# Reshaping a nanobody against a DUF2493 protein

The surface this nanobody covers combines an exposed β-strand with the faces of neighboring helices, forming a hydrophobic patch bordered by charged side chains. It belongs to a DUF2493 domain-containing protein from Hyphomicrobiales. Every structure and binding outcome here comes from computation, with nothing measured.

Target sequence: MRVLVCGGREYANRKRLRSALSDMHKEAPISVVIAGGAPGADRLAEEWARHYGVPAIRMEANWTRYGKKAGPIRNQWMIDLCSPEVVVAFPGGFGTTDMIRRARSANIKVIEVDGWRS

Starting nanobody: DVQLVESGGGSVQAGGSLRLSCAASGRTFRLFIRAWFRQAPGKEREFVVAIQIPIGRPSYADSVKGRFTISVDNAKDTVYLQMNSLKPEDTAVYYCAAAPTYKGGWYLQLYWGLGTQVTVSS

Here is the predicted structure of the unmutated complex.
Amino acid sequence: MRVLVCGGREYANRKRLRSALSDMHKEAPISVVIAGGAPGADRLAEEWARHYGVPAIRMEANWTRYGKKAGPIRNQWMIDLCSPEVVVAFPGGFGTTDMIRRARSANIKVIEVDGWRS
Amino acid sequence: DVQLVESGGGSVQAGGSLRLSCAASGRTFRLFIRAWFRQAPGKEREFVVAIQIPIGRPSYADSVKGRFTISVDNAKDTVYLQMNSLKPEDTAVYYCAAAPTYKGGWYLQLYWGLGTQVTVSS
């Protein structure tokens, strides 16, 4: 199962993120973790992948080339290039909201952890 | 670093075909993703197709499905884009892109070619 992880740059709940990904991995093995390389949720997801011997793809935004559009462009490229089967979203800001919207438009399942929108 | 060189662009009438090539060189130990993008004048660069190597599962933009086909020659580190049933709307500079693997995981950093012009006249 190819899993894209997104969330806030200040998301720091390592226990919650690890338990969420570990529960998913137990039910259906995660074959790769895809993340944007930002601090917070993205880095915690990479740490989880490293601990469990799961490959991780880091897709960084090119701020120098694309400026303000770099985040949204990178989010779309994670879908286009990495073909995630599910998006796991932790609490975050506009970048996380953009990722969720793009995933849903592409008919990709989205799991929102901790109901940060409810 | 990876260097990408596109070739095969040119002018063709609507309904015609072209085959683009993208050769990779330099630090070419292994490329995980090979892709084509295009940019028409005054527009943003848009996704055309990607394929993940070695899995070989191409993903096409809806606008080119059924008309464009990506293929890979691993021995030459080259990818091809077969473009059939070309339309004036396909006129653009076509860029290839690649992402290499590295030790300890897959760090996706896109490398871009310089582009090749495709012009489709009605």

Numbering is sequential along each chain and follows no antibody scheme. Initially, the binder's CDR3 pairs with the backbone of target Ala56 and Arg58, while CDR1, CDR2 and framework residues gather around target Trp77 and Leu81. Each mutant is built from and compared with the working design, the best so far. All replacements are in the binder.

## 1. Ala99 to Ile

Ala99, in CDR3, makes no lasting contact with the target. With Ile here, predicted binding is improved, and the mutant becomes the working design. The longer side chain reaches target Ile57, probably filling a hydrophobic gap. The pose also shifts, so the gain may involve more than this contact.

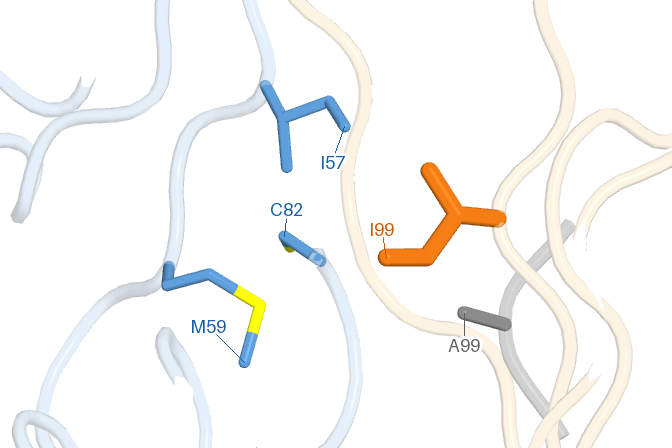
Ala99 to Ile near target Ile57, Met59 and Cys82, with the old side chain gray, the new one orange and target residues blue. In every panel, a dashed line is a polar contact in that particular model; the text follows the consensus of the predictions, so the two can differ.

## 2. Ile33 to Gly, Ile99 to Thr, Leu108 to Phe

Ile33, in CDR1, rests against target Leu81 and Cys82. In CDR3, Ile99 and Leu108 meet target Ile57, and Leu108 also pairs with the strand's backbone. Predicted affinity is much lower. All three new residues only graze the target, which suggests a loosened hydrophobic core, though no single replacement can be blamed.

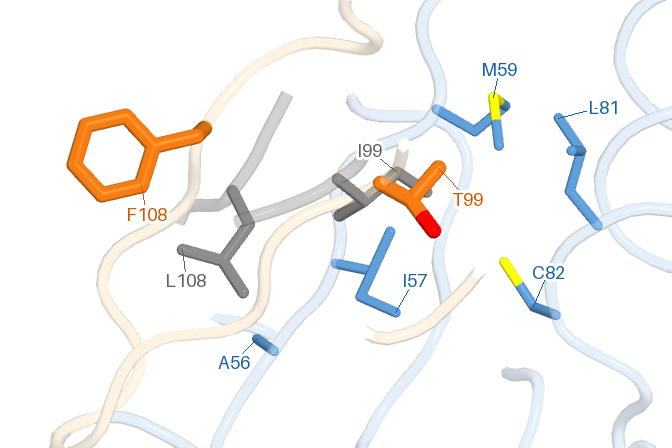
Leu108 to Phe and Ile99 to Thr, with target Ala56, Ile57, Met59 and Leu81.

## 3. Gln52 to Leu

Gln52, in CDR2, hydrogen-bonds to the backbone of target Cys82. The replacement leaves predicted binding essentially unchanged, and Gln stays. Leu lies against target Arg2, apparently trading the hydrogen bond for packing of similar value.

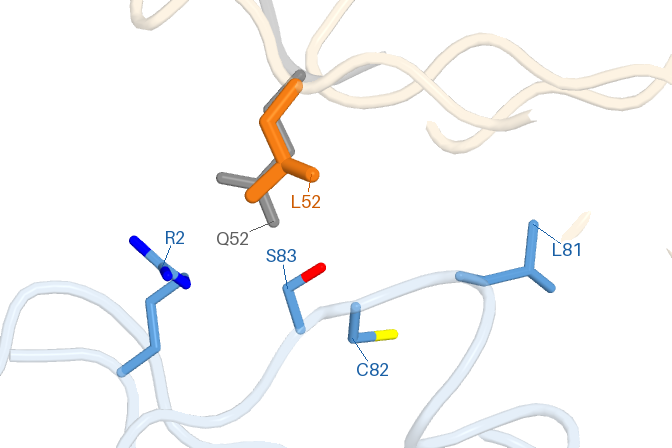
Gln52 to Leu beside target Arg2, Cys82 and Ser83.

## 4. Tyr107 to Leu

Tyr107, in CDR3, touches target Glu46 and hydrogen-bonds to target Arg50. Predicted binding is greatly improved, and Leu107 joins the working design. Leu settles on target Ala56 and Arg58, while binder Trp106 gains packing against target Glu46 and Ala56. A compact nonpolar side chain probably fits the strand better and leaves its neighbor room.

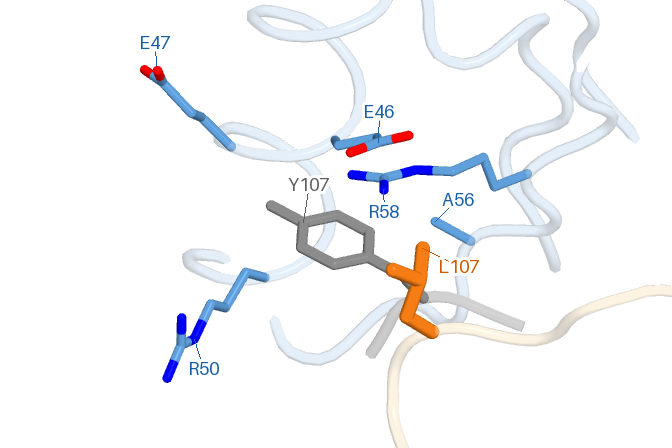
Tyr107 to Leu among target Glu46, Arg50, Ala56 and Arg58.

## 5. Leu107 to Glu

Leu107 covers target Ala56 and Arg58. With Glu, predicted affinity is far lower. Glu forms salt bridges with target Arg50 and Arg58, but sits near the negative target Glu46, and binder residues 106 and 108 lose packing too. The ion pairs seem unable to offset the repulsion and lost nonpolar contact.

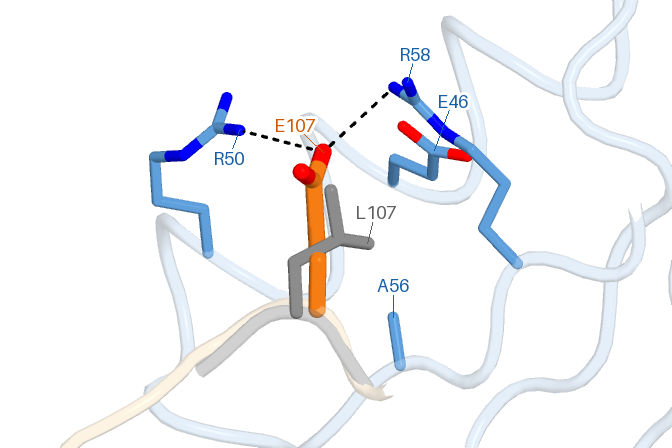
Leu107 to Glu, with target Glu46, Arg50, Ala56 and Arg58.

## 6. Ile33 to Thr, Ala35 to Asn, Leu110 to Phe

All three positions face target Leu81. Ile33 also meets target Cys82, Ala35 in CDR1 makes only slight contact, and Leu110 in CDR3 also reaches target Met59. Predicted binding is sharply reduced. The mutant cannot be placed reliably on the target, so contacts offer no explanation.

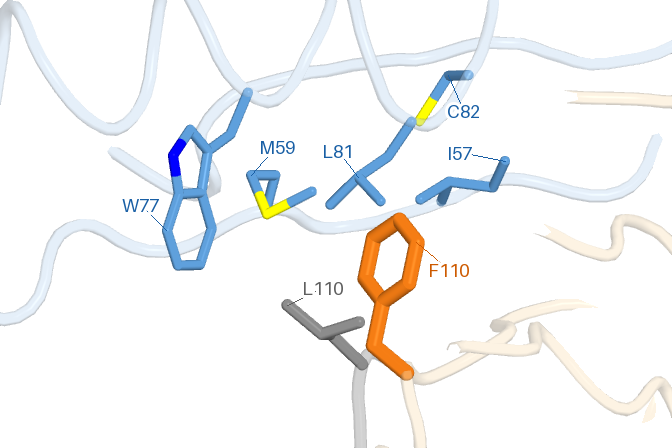
Leu110 to Phe near target Met59, Trp77 and Leu81.

## 7. Trp106 to Phe

Trp106, in CDR3, lies against target Glu46, Arg50 and Ala56. Predicted binding is about the same, so Trp remains. Phe packs against target Gly53 and keeps the backbone hydrogen bond to target Ala56, suggesting that either ring can serve here.

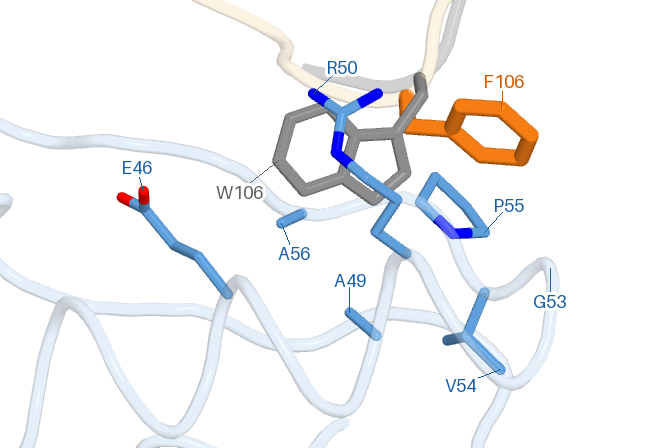
Trp106 to Phe beside target Glu46, Arg50, Gly53 and Ala56.

## 8. Leu110 to Thr

Leu110 spans target Met59 and Leu81. The mutant has lower predicted affinity. Thr only brushes both residues, and is probably too short and polar for this hydrophobic spot.

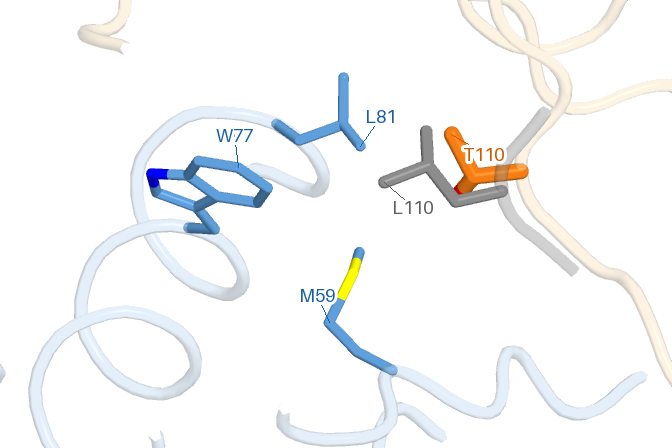
Leu110 to Thr facing target Met59, Trp77 and Leu81.

## 9. Ile33 to Thr, Pro100 to Ala, Trp106 to Phe

Ile33 contacts target Leu81 and Cys82, Pro100 in CDR3 has no steady partner, and Trp106 touches target Glu46, Arg50 and Ala56. Predicted affinity is higher, and all three replacements are carried forward.

Thr33 still packs against target Leu81 and adds a hydrogen bond to its backbone. Phe106 meets target Ala49, Arg50 and Ala56, while Ala100 remains out of contact. Since Phe106 alone was neutral, the new hydrogen bond or altered loop flexibility may contribute, but neither is isolated.

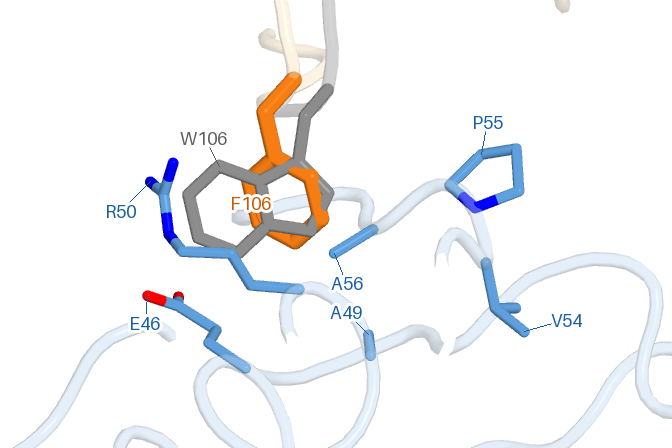
Trp106 to Phe, with target Ala49, Arg50 and Ala56.

## 10. Thr33 to Val, Ile99 to Leu, Phe106 to Tyr

Thr33 hydrogen-bonds to target Leu81, Ile99 packs against target Ile57 and Leu81, and Phe106 covers target Ala49, Arg50 and Ala56. Together these conservative replacements reduce predicted binding. Val lacks the hydroxyl for the hydrogen bond, Leu99 exchanges target Leu81 for Met59, and Tyr106 leaves target Ala49. Binder Ala50 and Gln52 also lose target Leu81, so a weaker hold on that residue is a plausible cause.

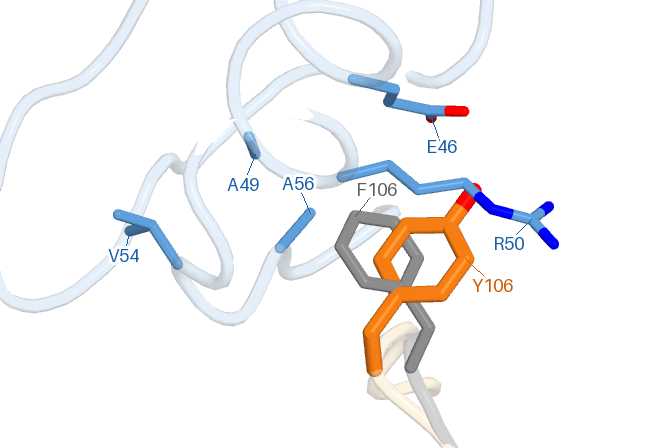
Phe106 to Tyr near target Ala49, Arg50 and Ala56.

## 11. Phe32 to Met, Ala50 to Leu, Leu110 to Phe

Phe32, in CDR1, touches target Val32, Ile57 and Cys82. Ala50, in CDR2, meets target Leu81, and Leu110 contacts target Met59, Trp77 and Leu81. Predicted affinity is much lower, and no dependable pose emerges. Both mutants carrying Phe110 have fared this way, which hints at crowding, although each has other replacements.

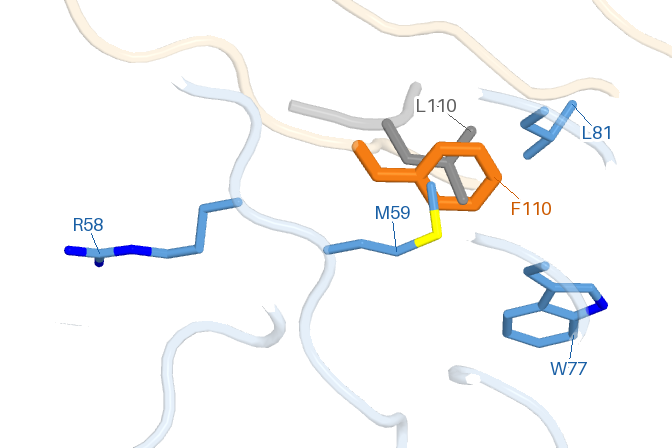
Leu110 to Phe beside target Arg58, Met59, Trp77 and Leu81.

## 12. Gln52 to Leu, Ile55 to Thr, Leu108 to Tyr

Gln52 hydrogen-bonds to target Leu81 and Ser83, while Ile55 in CDR2 has no stable contact. Leu108 pairs with the target strand and packs against its Ala56 and Ile57. Predicted binding is improved, and the working design takes all three.

Tyr108 preserves the pairing and extends the packing to target Pro55. Leu52 meets target Arg2, Cys82 and Ser83, and Thr55 just grazes target Arg2. Leu52 was neutral in an earlier background, making the ring's wider coverage an appealing but unproven explanation.

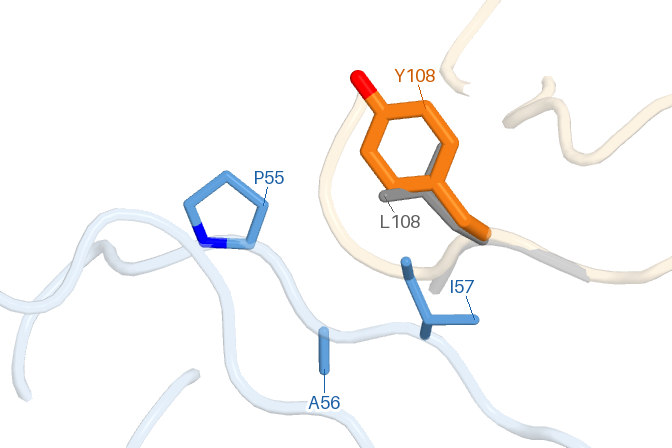
Leu108 to Tyr along target Pro55, Ala56 and Ile57.

## 13. Ile99 to Glu, Leu107 to Phe, Tyr108 to Val

Ile99 sits against target Ile57 and Leu81, while Leu107 and Tyr108 together cover target Pro55 through Arg58. Predicted binding is greatly reduced, with no trustworthy pose to inspect. Burying a charge at position 99 could be costly, but the two strand replacements may matter as much.

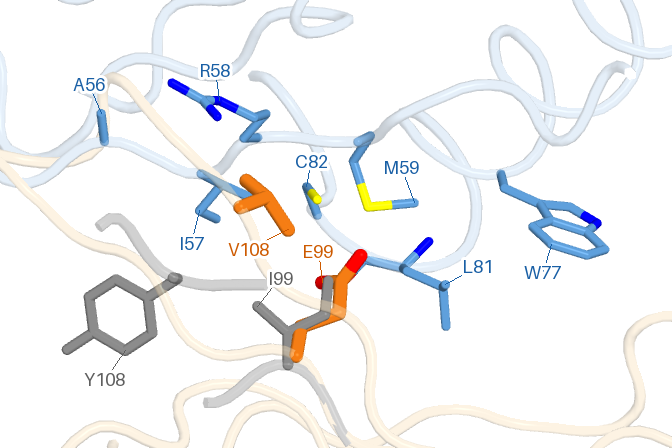
Tyr108 to Val and Ile99 to Glu, laid onto the working design's pose near target Ala56, Ile57, Arg58 and Leu81.

## 14. Thr33 to Asp, Leu52 to Val, Leu107 to Thr

Thr33 holds target Leu81, Leu52 touches target Arg2, Cys82 and Ser83, and Leu107 covers target Ala56 and Arg58. This mutant's predicted affinity is far lower. Asp33 leaves target Leu81 for a salt bridge with target Arg2. Val52 keeps only target Arg2, and Thr107 only target Arg58. Again, an ion pair apparently fails to compensate for lost packing.

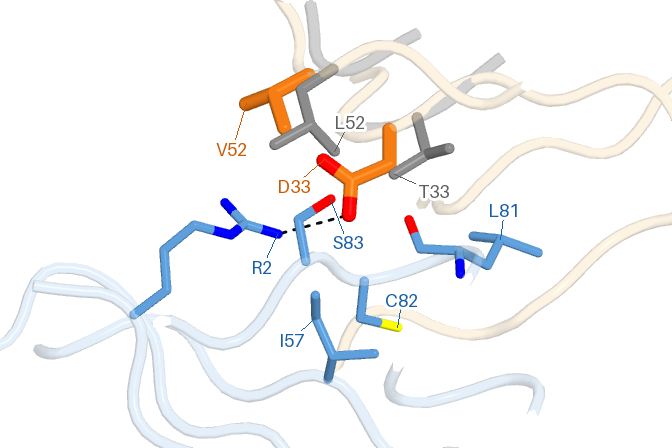
Leu52 to Val and Thr33 to Asp, with target Arg2, Leu81, Cys82 and Ser83.

## 15. Gln109 to Ala

Gln109, in CDR3, lightly brushes target Arg58. Predicted binding is effectively unchanged, and Gln is retained. Ala makes the same marginal contact, so this side chain probably contributes little.

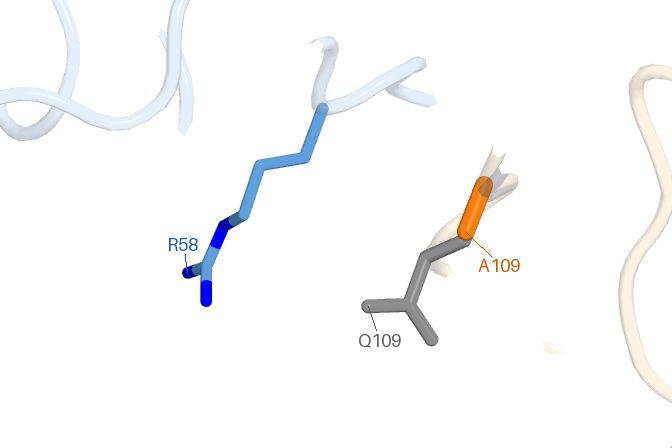
Gln109 to Ala next to target Arg58.

## 16. Ala50 to Phe

Binder Ala50 lies just within reach of target Asp80 and Leu81. Phe makes predicted affinity much lower. The ring packs against target Ser83, while binder Leu52 loses target Cys82. The space seems too tight for a large side chain, consistent with the earlier mutant containing Leu50.

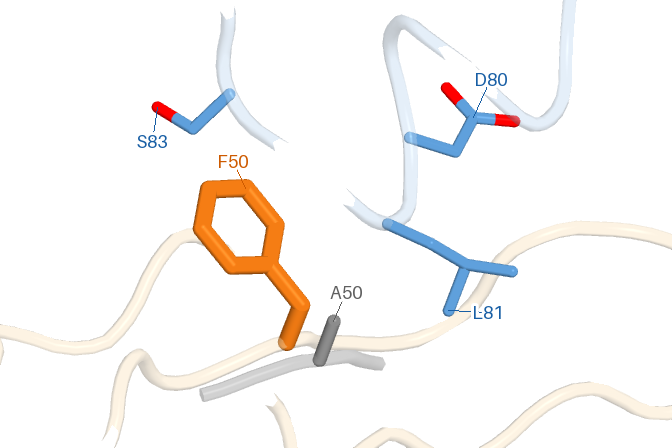
Ala50 to Phe near target Asp80, Leu81 and Ser83.

## 17. Ala35 to Met

Ala35 has only a glancing contact with target Leu81. With Met, predicted binding is reduced. Met packs against that leucine, as binder Phe47 now does, but binder Leu52 loses target Cys82. The added bulk may disturb neighboring packing, though the contacts do not clearly explain the decline.

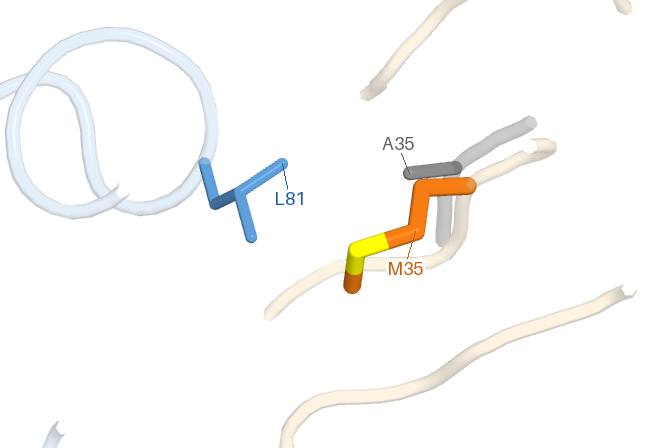
Ala35 to Met beside target Leu81.

## The resulting design

The best design is mutant 12, with much higher predicted affinity than the start and a confidently modelled interface. It carries Thr33, Leu52, Thr55, Ile99, Ala100, Phe106, Leu107 and Tyr108.

Final nanobody: DVQLVESGGGSVQAGGSLRLSCAASGRTFRLFTRAWFRQAPGKEREFVVAILIPTGRPSYADSVKGRFTISVDNAKDTVYLQMNSLKPEDTAVYYCAAIATYKGGFLYQLYWGLGTQVTVSS

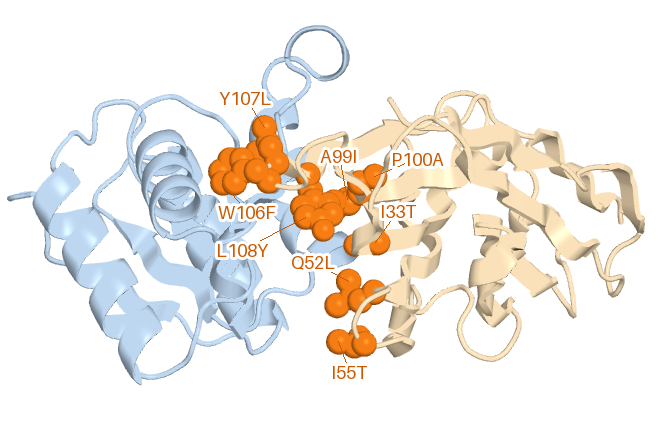
The whole final complex, with the target pale blue, the binder pale orange and side chains that differ from the start as orange spheres.

## What this target wants

Along the target strand, the predictions favor backbone pairing with Ala56 and Arg58, supported by mostly nonpolar side chains. These are an aromatic ring at binder position 106, Leu at 107 and, in the best combination, Tyr at 108.

Over target Ile57, Met59, Trp77 and Leu81, they favor binder Ile99 and Leu110, alongside the original Phe32, Phe37 and Trp112. Binder Thr33 fits by combining packing with a backbone hydrogen bond. Position 52 accepts Gln or Leu, and 109 tolerates Ala.

The predictions disfavor enlarging binder Ala35 or Ala50, putting a small polar residue at 110, and giving up nonpolar packing for salt bridges to the surrounding arginines. Phe110 and acidic residues at 33 or 99 also look risky, though they appear only alongside other replacements.